Biochemist: The target is a phage gp6-like head-tail connector protein from Chryseobacterium.

Target sequence: MANSYNHVLSVDEVKRYLRLEPEFIDDDPDLERMIASAFGYIEKQTNHIFRPQDRTYRKSYSDNINIYDYPVNTTVFPDNAVPLHYPGFIRFCNQDSITVNVGYTSKEGAPAELIECALQMIKVFYYEAEKNVNTTLLPENVKQIIDTNRRFIIC

Starting binder: MEDIIKLLEIAVKIVIRRKDPKNARIRIKFIDDFMEELKSKGELSEEDEKKLKEFKKEVEKVLKEVEASQ

Backbone model:
Amino acid sequence: MANSYNHVLSVDEVKRYLRLEPEFIDDDPDLERMIASAFGYIEKQTNHIFRPQDRTYRKSYSDNINIYDYPVNTTVFPDNAVPLHYPGFIRFCNQDSITVNVGYTSKEGAPAELIECALQMIKVFYYEAEKNVNTTLLPENVKQIIDTNRRFIIC
Amino acid sequence: MEDIIKLLEIAVKIVIRRKDPKNARIRIKFIDDFMEELKSKGELSEEDEKKLKEFKKEVEKVLKEVEASQ
């Protein structure tokens, strides 16, 4: 099964980070799943999306559609869909739903510090007992980087 | 949360496959610490707690089997 995040973090890159031999392929399927789960976590915590995808957003009890996911790659909208750009989100007011493409299309466009967070998360869960790291669930710097990159309303 | 539990599930699978008693003890401690952290935040659902306890039980079984064969 192909790694959906290969354009930002490959299994080979993870293996180099973990100091695994390139020829050791026994854990490659598990590492692929770890990559997906690590980015899934980061995406949900920050709204930075690392796999280009179409998402459909529907208005809530308010009459507005707010899109916090980033980046939004779609630039051409239906005639009645006028994007209002705010810090941290894009708003549509006169739509019941809107579909846009979101997600970094390249490693160069993606925040390197969030890719590093994914690597550190994988290391915590993959690592056999060479390092006795038993203090917290996630490293403190991972938590800080995620907090700094959250896309929320600043008002 | 779902993603962290998936990462832990994979880690448990690796412990079971490798049967390394040191890693098994590390994962047991990790699971206990994770549940304690979630309880302190009021974020531990009954469903998630059940899953985490099952992971711990599986790792404890492996540790018991490895130690019995020594």
């Amino acid at each position: 099964m192909a790694n959906s995040y290969n354009h930002v973090l490959s299994v080979d890159e993870v293996k180099r980070y973990l100091r695994l031999e390139p020829e050791f392929i026994d854990d490659d399927p598990d590492l692929e799943r770890m990559i997906a789960s690590a980015f899934g976590y980061i995406e949900k915590q920050t709204n930075h999306i690392f796999r280009p995808q179409d998402r459909t957003y529907r208005k809530s009890y308010s009459d507005n559609i707010n899109i916090y996911d980033y980046p939004v790659n779609t630039t051409v909208f239906p005639d009645n869909a006028v994007p209002l750009h705010y810090p941290g989100f894009i708003r549509f007011c006169n739509q019941d739903s809107i579909t846009v493409n979101v997600g970094y299309t390249s490693k160069e466009g993606a925040p390197a510090e969030l890719i590093e967070c994914a690597l550190q998360m994988i290391k915590v869960f993959y690592y056999e007992a060479e390092k006795n790291v038993n203090t917290t669930l996630l490293p403190e710097n991972v938590k800080q980087i995620i907090d700094t990159n959250r896309r929320f309303i600043i008002c | 949360m779902e993603d962290i539990i998936k990462l832990l599930e994979i880690a448990v699978k690796i412990v079971i496959r490798r049967k390394d008693p040191k890693n098994a003890r590390i994962r047991i401690k990790f699971i206990d610490d994770f549940m304690e952290e979630l309880k302190s935040k009021g974020e531990l659902s009954e469903e998630d707690e059940k899953k985490l306890k099952e992971f711990k039980k599986e790792v404890e079984k492996v540790l018991k089997e490895v130690e019995a064969s020594q």

Structural biologist: Every structure and outcome here is computed, and no binding has been measured.

Biochemist: Suppose L8I + I10W + F30I were present. Would the binder become poorer?

Structural biologist: Yes, far poorer by prediction, so we keep the starting design as the template, our best so far. In binder helix 1, I8 still meets target F125 and adds L137, while W10 keeps target R33 and M34 but loses D30. In helix 2, I30 loses target F125, so giving up that pairing of aromatic rings may be costly.

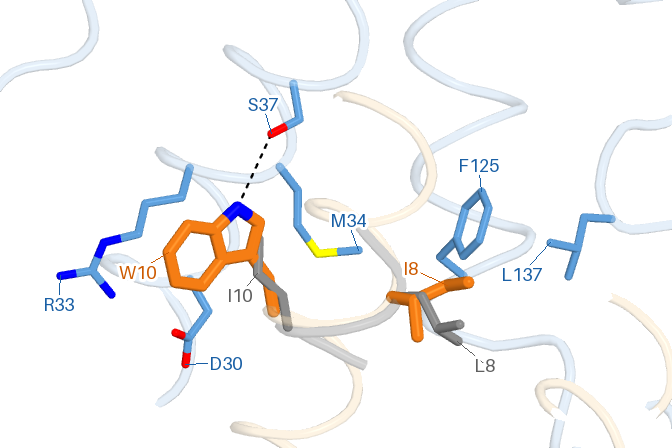
I10W and L8I near target R33, M34, F125 and L137, with old side chains gray, new ones orange and target residues blue. Dashes in these pictures mark polar contacts in a single prediction; only those that persist from model to model count as bonds in the text.

Biochemist: What would you expect from I4V + L7Y + I14E + I26V?

Structural biologist: Expect much weaker binding, with no reliable placement on the target. In the template, binder I4 and L7 share target F125, I14 meets target Y126, and I26 meets target A129. Resizing or charging these hydrophobic side chains together plausibly spoils the fit.

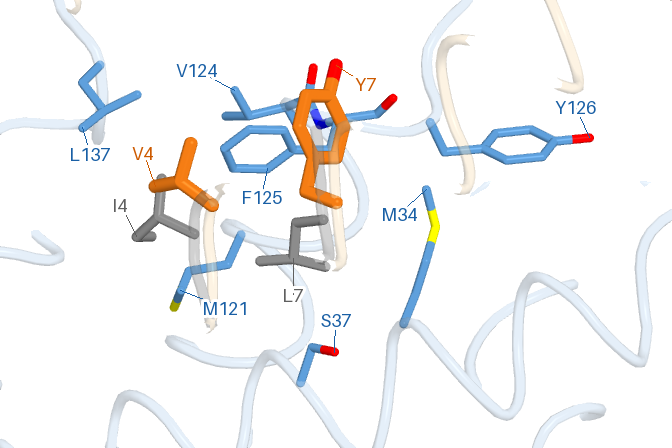
L7Y and I4V, overlaid on the template's pose, near target M34, S37 and F125.

Biochemist: Is D3P + I4Y + N23I an upgrade over the template?

Structural biologist: No, it's a large predicted downgrade, again without a trustworthy pose. Binder D3 normally forms a salt bridge with target K44 and a hydrogen bond to the backbone of Y41, and proline can offer neither. Tyrosine might also crowd target Y41 and F125, while isoleucine puts a greasy group where binder N23 meets target E128.

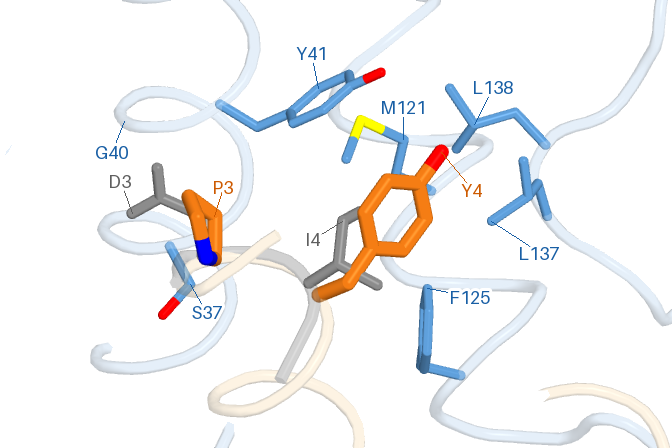
I4Y and D3P near target G40, Y41 and F125.

Biochemist: Suppose we had L7S + K13E + R18P. Would binding suffer?

Structural biologist: Yes, severely in the prediction, which finds no convincing complex. Serine is probably too small and polar to replace binder L7 against target M34, S37 and F125. The other edits remove the partners of two target aspartates, binder K13 for D30 and binder R18 for D27, and proline may distort the end of helix 1.

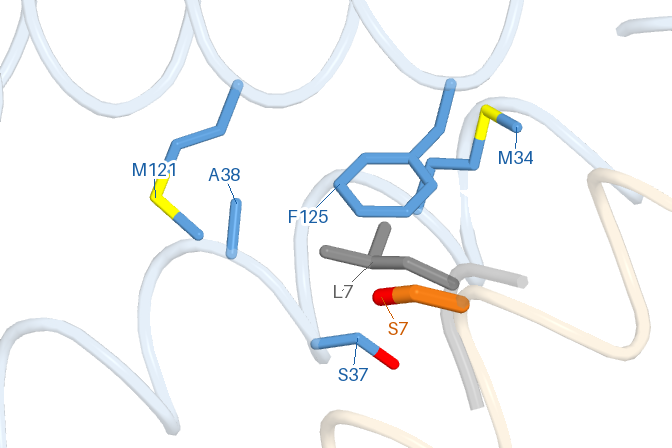
L7S, superimposed on the template's pose, near target M34, S37 and F125.

Biochemist: What would you expect with K13D + N23H + I26N?

Structural biologist: Expect stronger binding, and this becomes the template. Binder K13 paired with target D30 but sat near the positive R33, whereas D13 forms a salt bridge with R33, which may ease the repulsion. Binder H23 and N26 make no lasting contact, giving up target E128 and A129. Elsewhere, binder R18 gains a hydrogen bond to target Y126 and binder F30 reaches target V124. No single edit can take the credit.

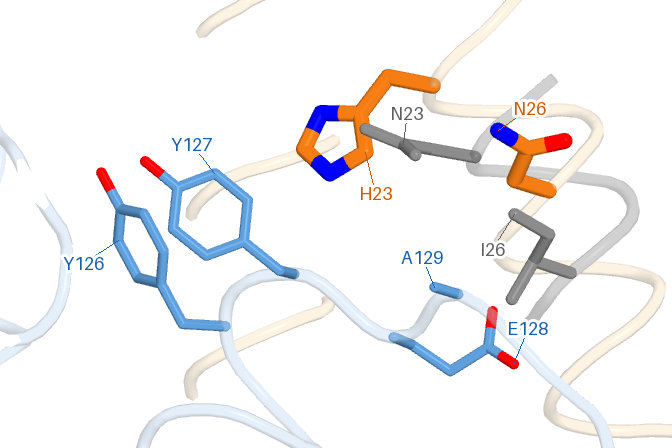
I26N and N23H near target Y126, Y127, E128 and A129.

Biochemist: Does D3L + I10V + R18A + L38F improve on the template?

Structural biologist: No, it's a steep predicted downgrade, and the pose is uncertain. Leucine cannot keep binder D3's salt bridge with target K44, nor alanine binder R18's bonds to target D27 and Y126, so helix 1 probably loses anchors at both ends. Valine also shortens binder I10, which lies against target M34. Binder L38 has no regular target contact to lose.

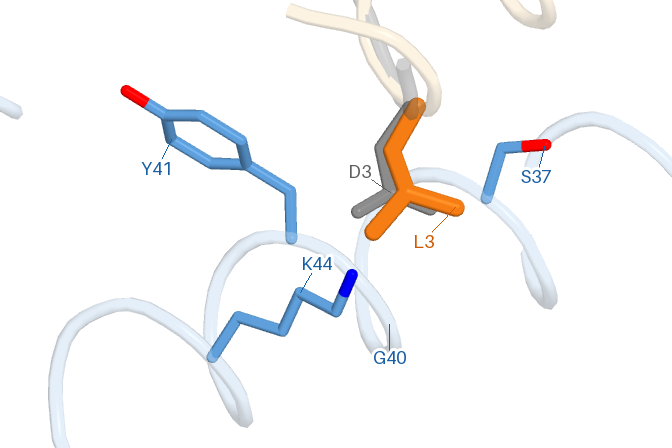
D3L near target S37, G40, Y41 and K44.

Biochemist: Suppose I5V + V15L + V59A were present. Would it be a poorer binder?

Structural biologist: Yes, poorer by prediction. None of these positions, two in helix 1 and one in helix 3, consistently touches the target before or after. Yet binder K6 loses target S37, and binder F30 loses target V124. The binder's own packing may shift, but the contacts don't establish a cause.

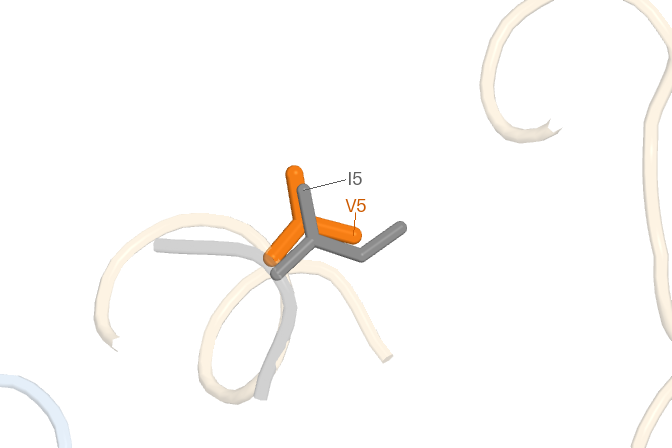
I5V, with no target residue near enough to draw.

Biochemist: What would you expect from M1S + D3G + K22E?

Structural biologist: Expect weaker binding. Binder G3 only grazes target S37 and Y41, losing the aspartate's hydrogen bond and its salt bridge with target K44. Binder E2 picks up K44, apparently without making up the loss, and glycine may also loosen the helix. Binder positions 1 and 22 stay clear of the target.

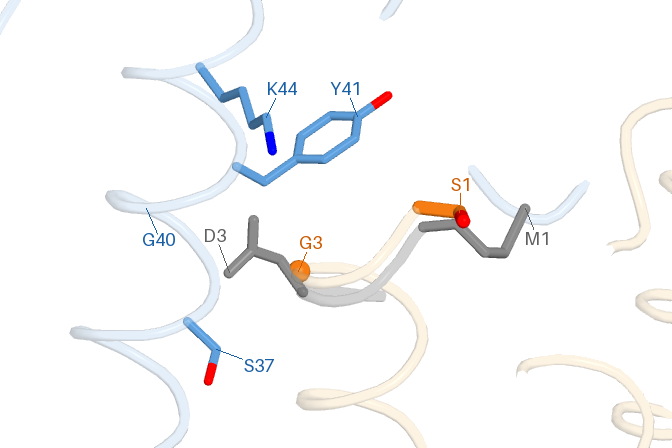
D3G and M1S near target S37, G40, Y41 and K44.

Biochemist: Is I4Y + I14L + K41V an upgrade?

Structural biologist: No, it's a major predicted downgrade. Binder Y4 keeps target Y41, F125 and L138 and adds a hydrogen bond to the backbone of T136. Binder L14 still meets target D30 and Y126, and position 41 remains uninvolved. Binder K6 loses target S37, but the contacts hardly explain such a drop.

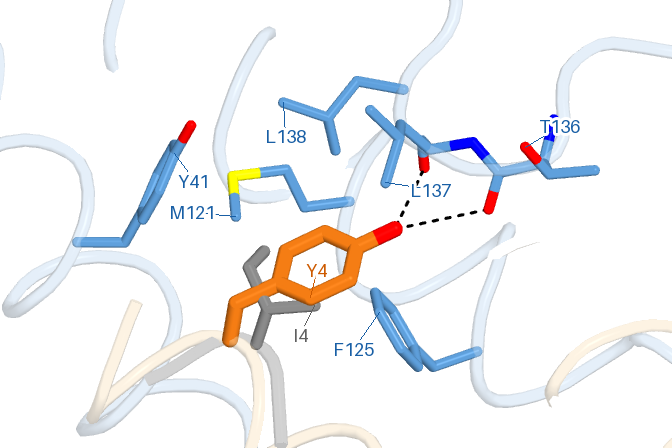
I4Y near target Y41, F125, T136 and L138.

Biochemist: Suppose the binder carried L8R + I14A + E37N. Would it bind less well?

Structural biologist: Yes, predicted binding falls sharply, with no dependable pose. Arginine puts a charge where binder L8 rests on target F125, and alanine probably cannot fill binder I14's space against target D30 and Y126. In helix 2, the shorter asparagine may miss binder E37's hydrogen bond to the backbone of target T136.

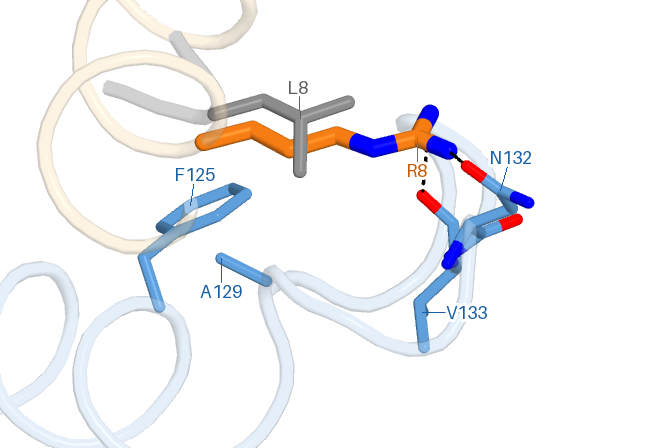
L8R near target F125, A129, N132 and V133.

Biochemist: What would you expect of M1S + I4L + K6Q + D33N?

Structural biologist: Expect stronger binding, so all four enter the template. Binder K6 sat near target R33, positive against positive. Neutral Q6 removes that repulsion and hydrogen-bonds to target S37, a plausible source of the gain, though it isn't tested alone. Binder L4 keeps target Y41 and F125 but loses L138, binder N33 brushes target V133 and N134, and S1 stays off the interface.

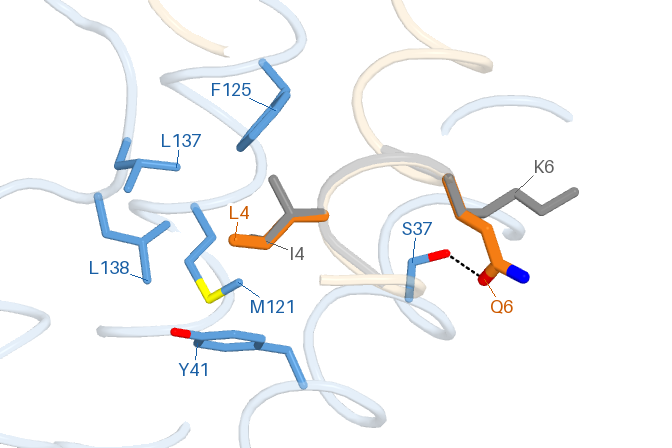
I4L and K6Q near target S37, Y41 and F125.

Biochemist: Is L4Y + K22R + F34R a step up?

Structural biologist: No, it's a big predicted step down. Binder Y4 keeps target F125 but loses Y41, and binder R22 drops the lysine's salt bridge with target E130. Binder R34 still meets target L137, but a charged side chain probably suits that leucine less than phenylalanine does.

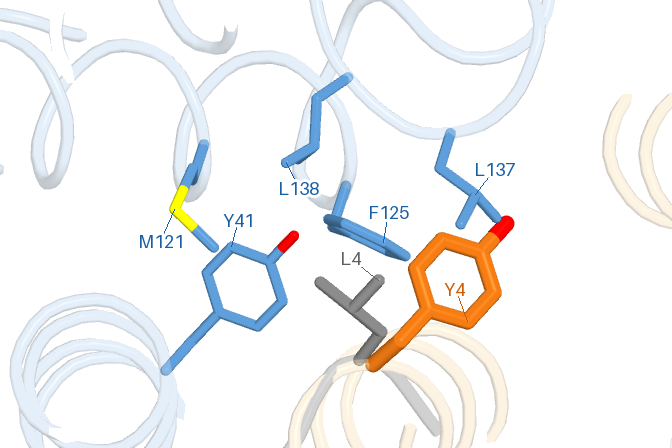
L4Y near target Y41, F125 and L137.

Biochemist: Suppose E9W + I14L + R18Y were present. Would binding weaken?

Structural biologist: Yes, greatly, the prediction says. Binder Y18 trades the salt bridge with target D27 for a hydrogen bond, probably a poor exchange on this acidic patch. Binder L14 keeps target Y126 but loses D30, binder F30 loses target V124, and position 9 still contributes no contact.

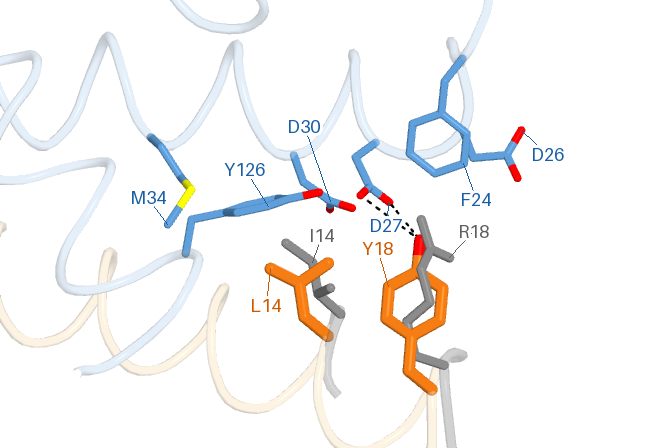
I14L and R18Y near target D27, D30 and Y126.

Biochemist: What would you expect from I14V + A24L + R27L?

Structural biologist: Expect stronger binding, making this the template. Binder V14 keeps target D30 but releases Y126. Binder L27 gives up the arginine's hydrogen bond to the backbone of target F125 and just skims A129, while position 24 stays out of contact. The gains come elsewhere: binder V15 and H23 settle against target E130, and binder R18 forms a salt bridge with it. Smaller side chains at 14 and 27 may allow that approach.

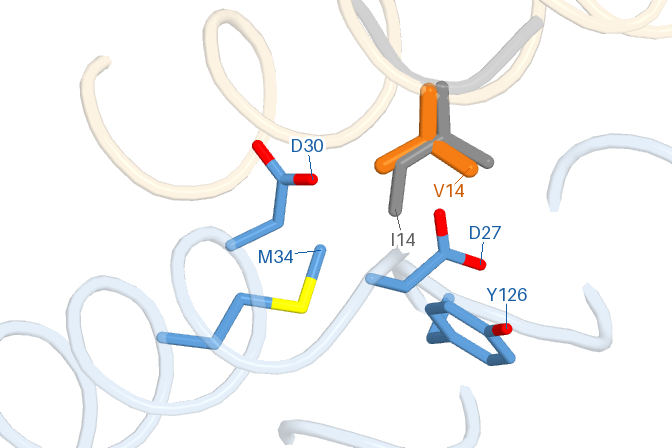
I14V near target D27, D30, M34 and Y126.

Biochemist: Is R18W + N26H + N33Y an upgrade?

Structural biologist: No, it's a large predicted downgrade, with no credible docking. Tryptophan cannot replace binder R18's salt bridges to target D27 and E130. Bulkier rings may also disturb binder N26's hydrogen bond to the backbone of target E130 and binder N33's fit against target T135.

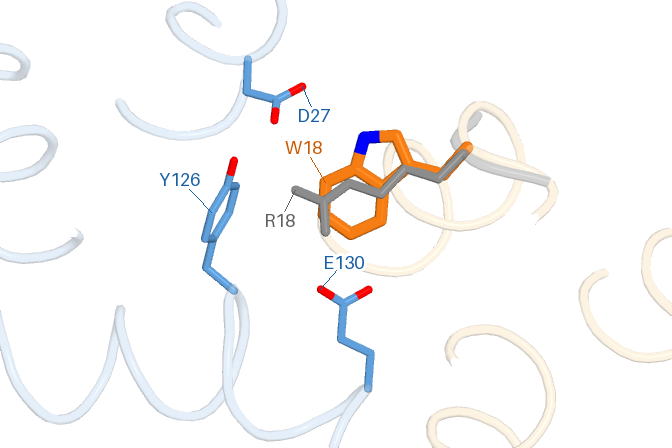
R18W, placed on the template's pose, near target D27, Y126 and E130.

Biochemist: Suppose we had E2W + D3W + N26E + F34W. Would the binder be poorer?

Structural biologist: Yes, much poorer by prediction. Binder W3 lies on target S37, G40, Y41 and K44 but forfeits the salt bridge, and W2 doesn't engage. Binder E26 loses the backbone hydrogen bond to target E130, whose charge may repel it. Binder W34 keeps target F125 and L137. Added bulk seems not to compensate for lost polar bonds.

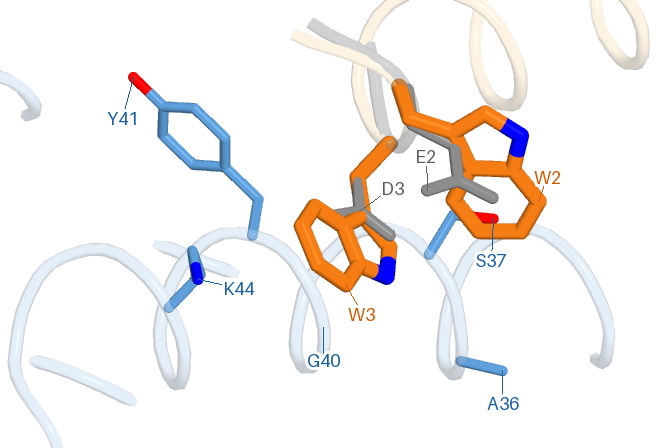
D3W and E2W near target S37, G40, Y41 and K44.

Biochemist: Which design is best overall?

Structural biologist: The one from round 14, carrying M1S + I4L + K6Q + K13D + I14V + N23H + A24L + I26N + R27L + D33N. Its interface is confidently modelled, and it is predicted to bind far better than the start.

Final sequence: SEDLIQLLEIAVDVVIRRKDPKHLRNLIKFIDNFMEELKSKGELSEEDEKKLKEFKKEVEKVLKEVEASQ

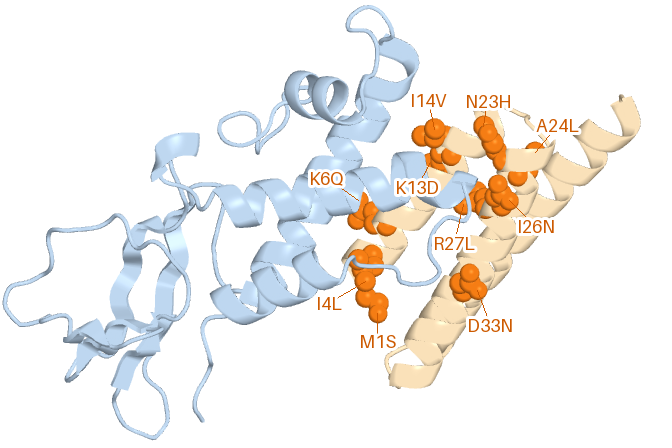
The final complex, target pale blue and binder pale orange, with side chains that differ from the start as orange spheres.

Biochemist: So what does this target want from a binder?

Structural biologist: The predictions favor a hydrophobic center around target F125, M34 and L137, supplied by binder leucines at 4, 7 and 8, isoleucine at 10, and phenylalanines at 30 and 34, with a compact valine at 14.

Around that, they favor matched charges: binder D3 for target K44, binder D13 for target R33, and binder R17 and R18 for the acidic patch of target D27, D30 and E130. Neutral hydrogen bonders suit binder position 6, facing target S37, and positions 23 and 26, facing target E130.

They disfavor designs that replace binder D3 or R18, put tyrosine at 4 or leucine at 14, or bring charge into the hydrophobic center. Since edits always come in groups, each of these preferences is an inference.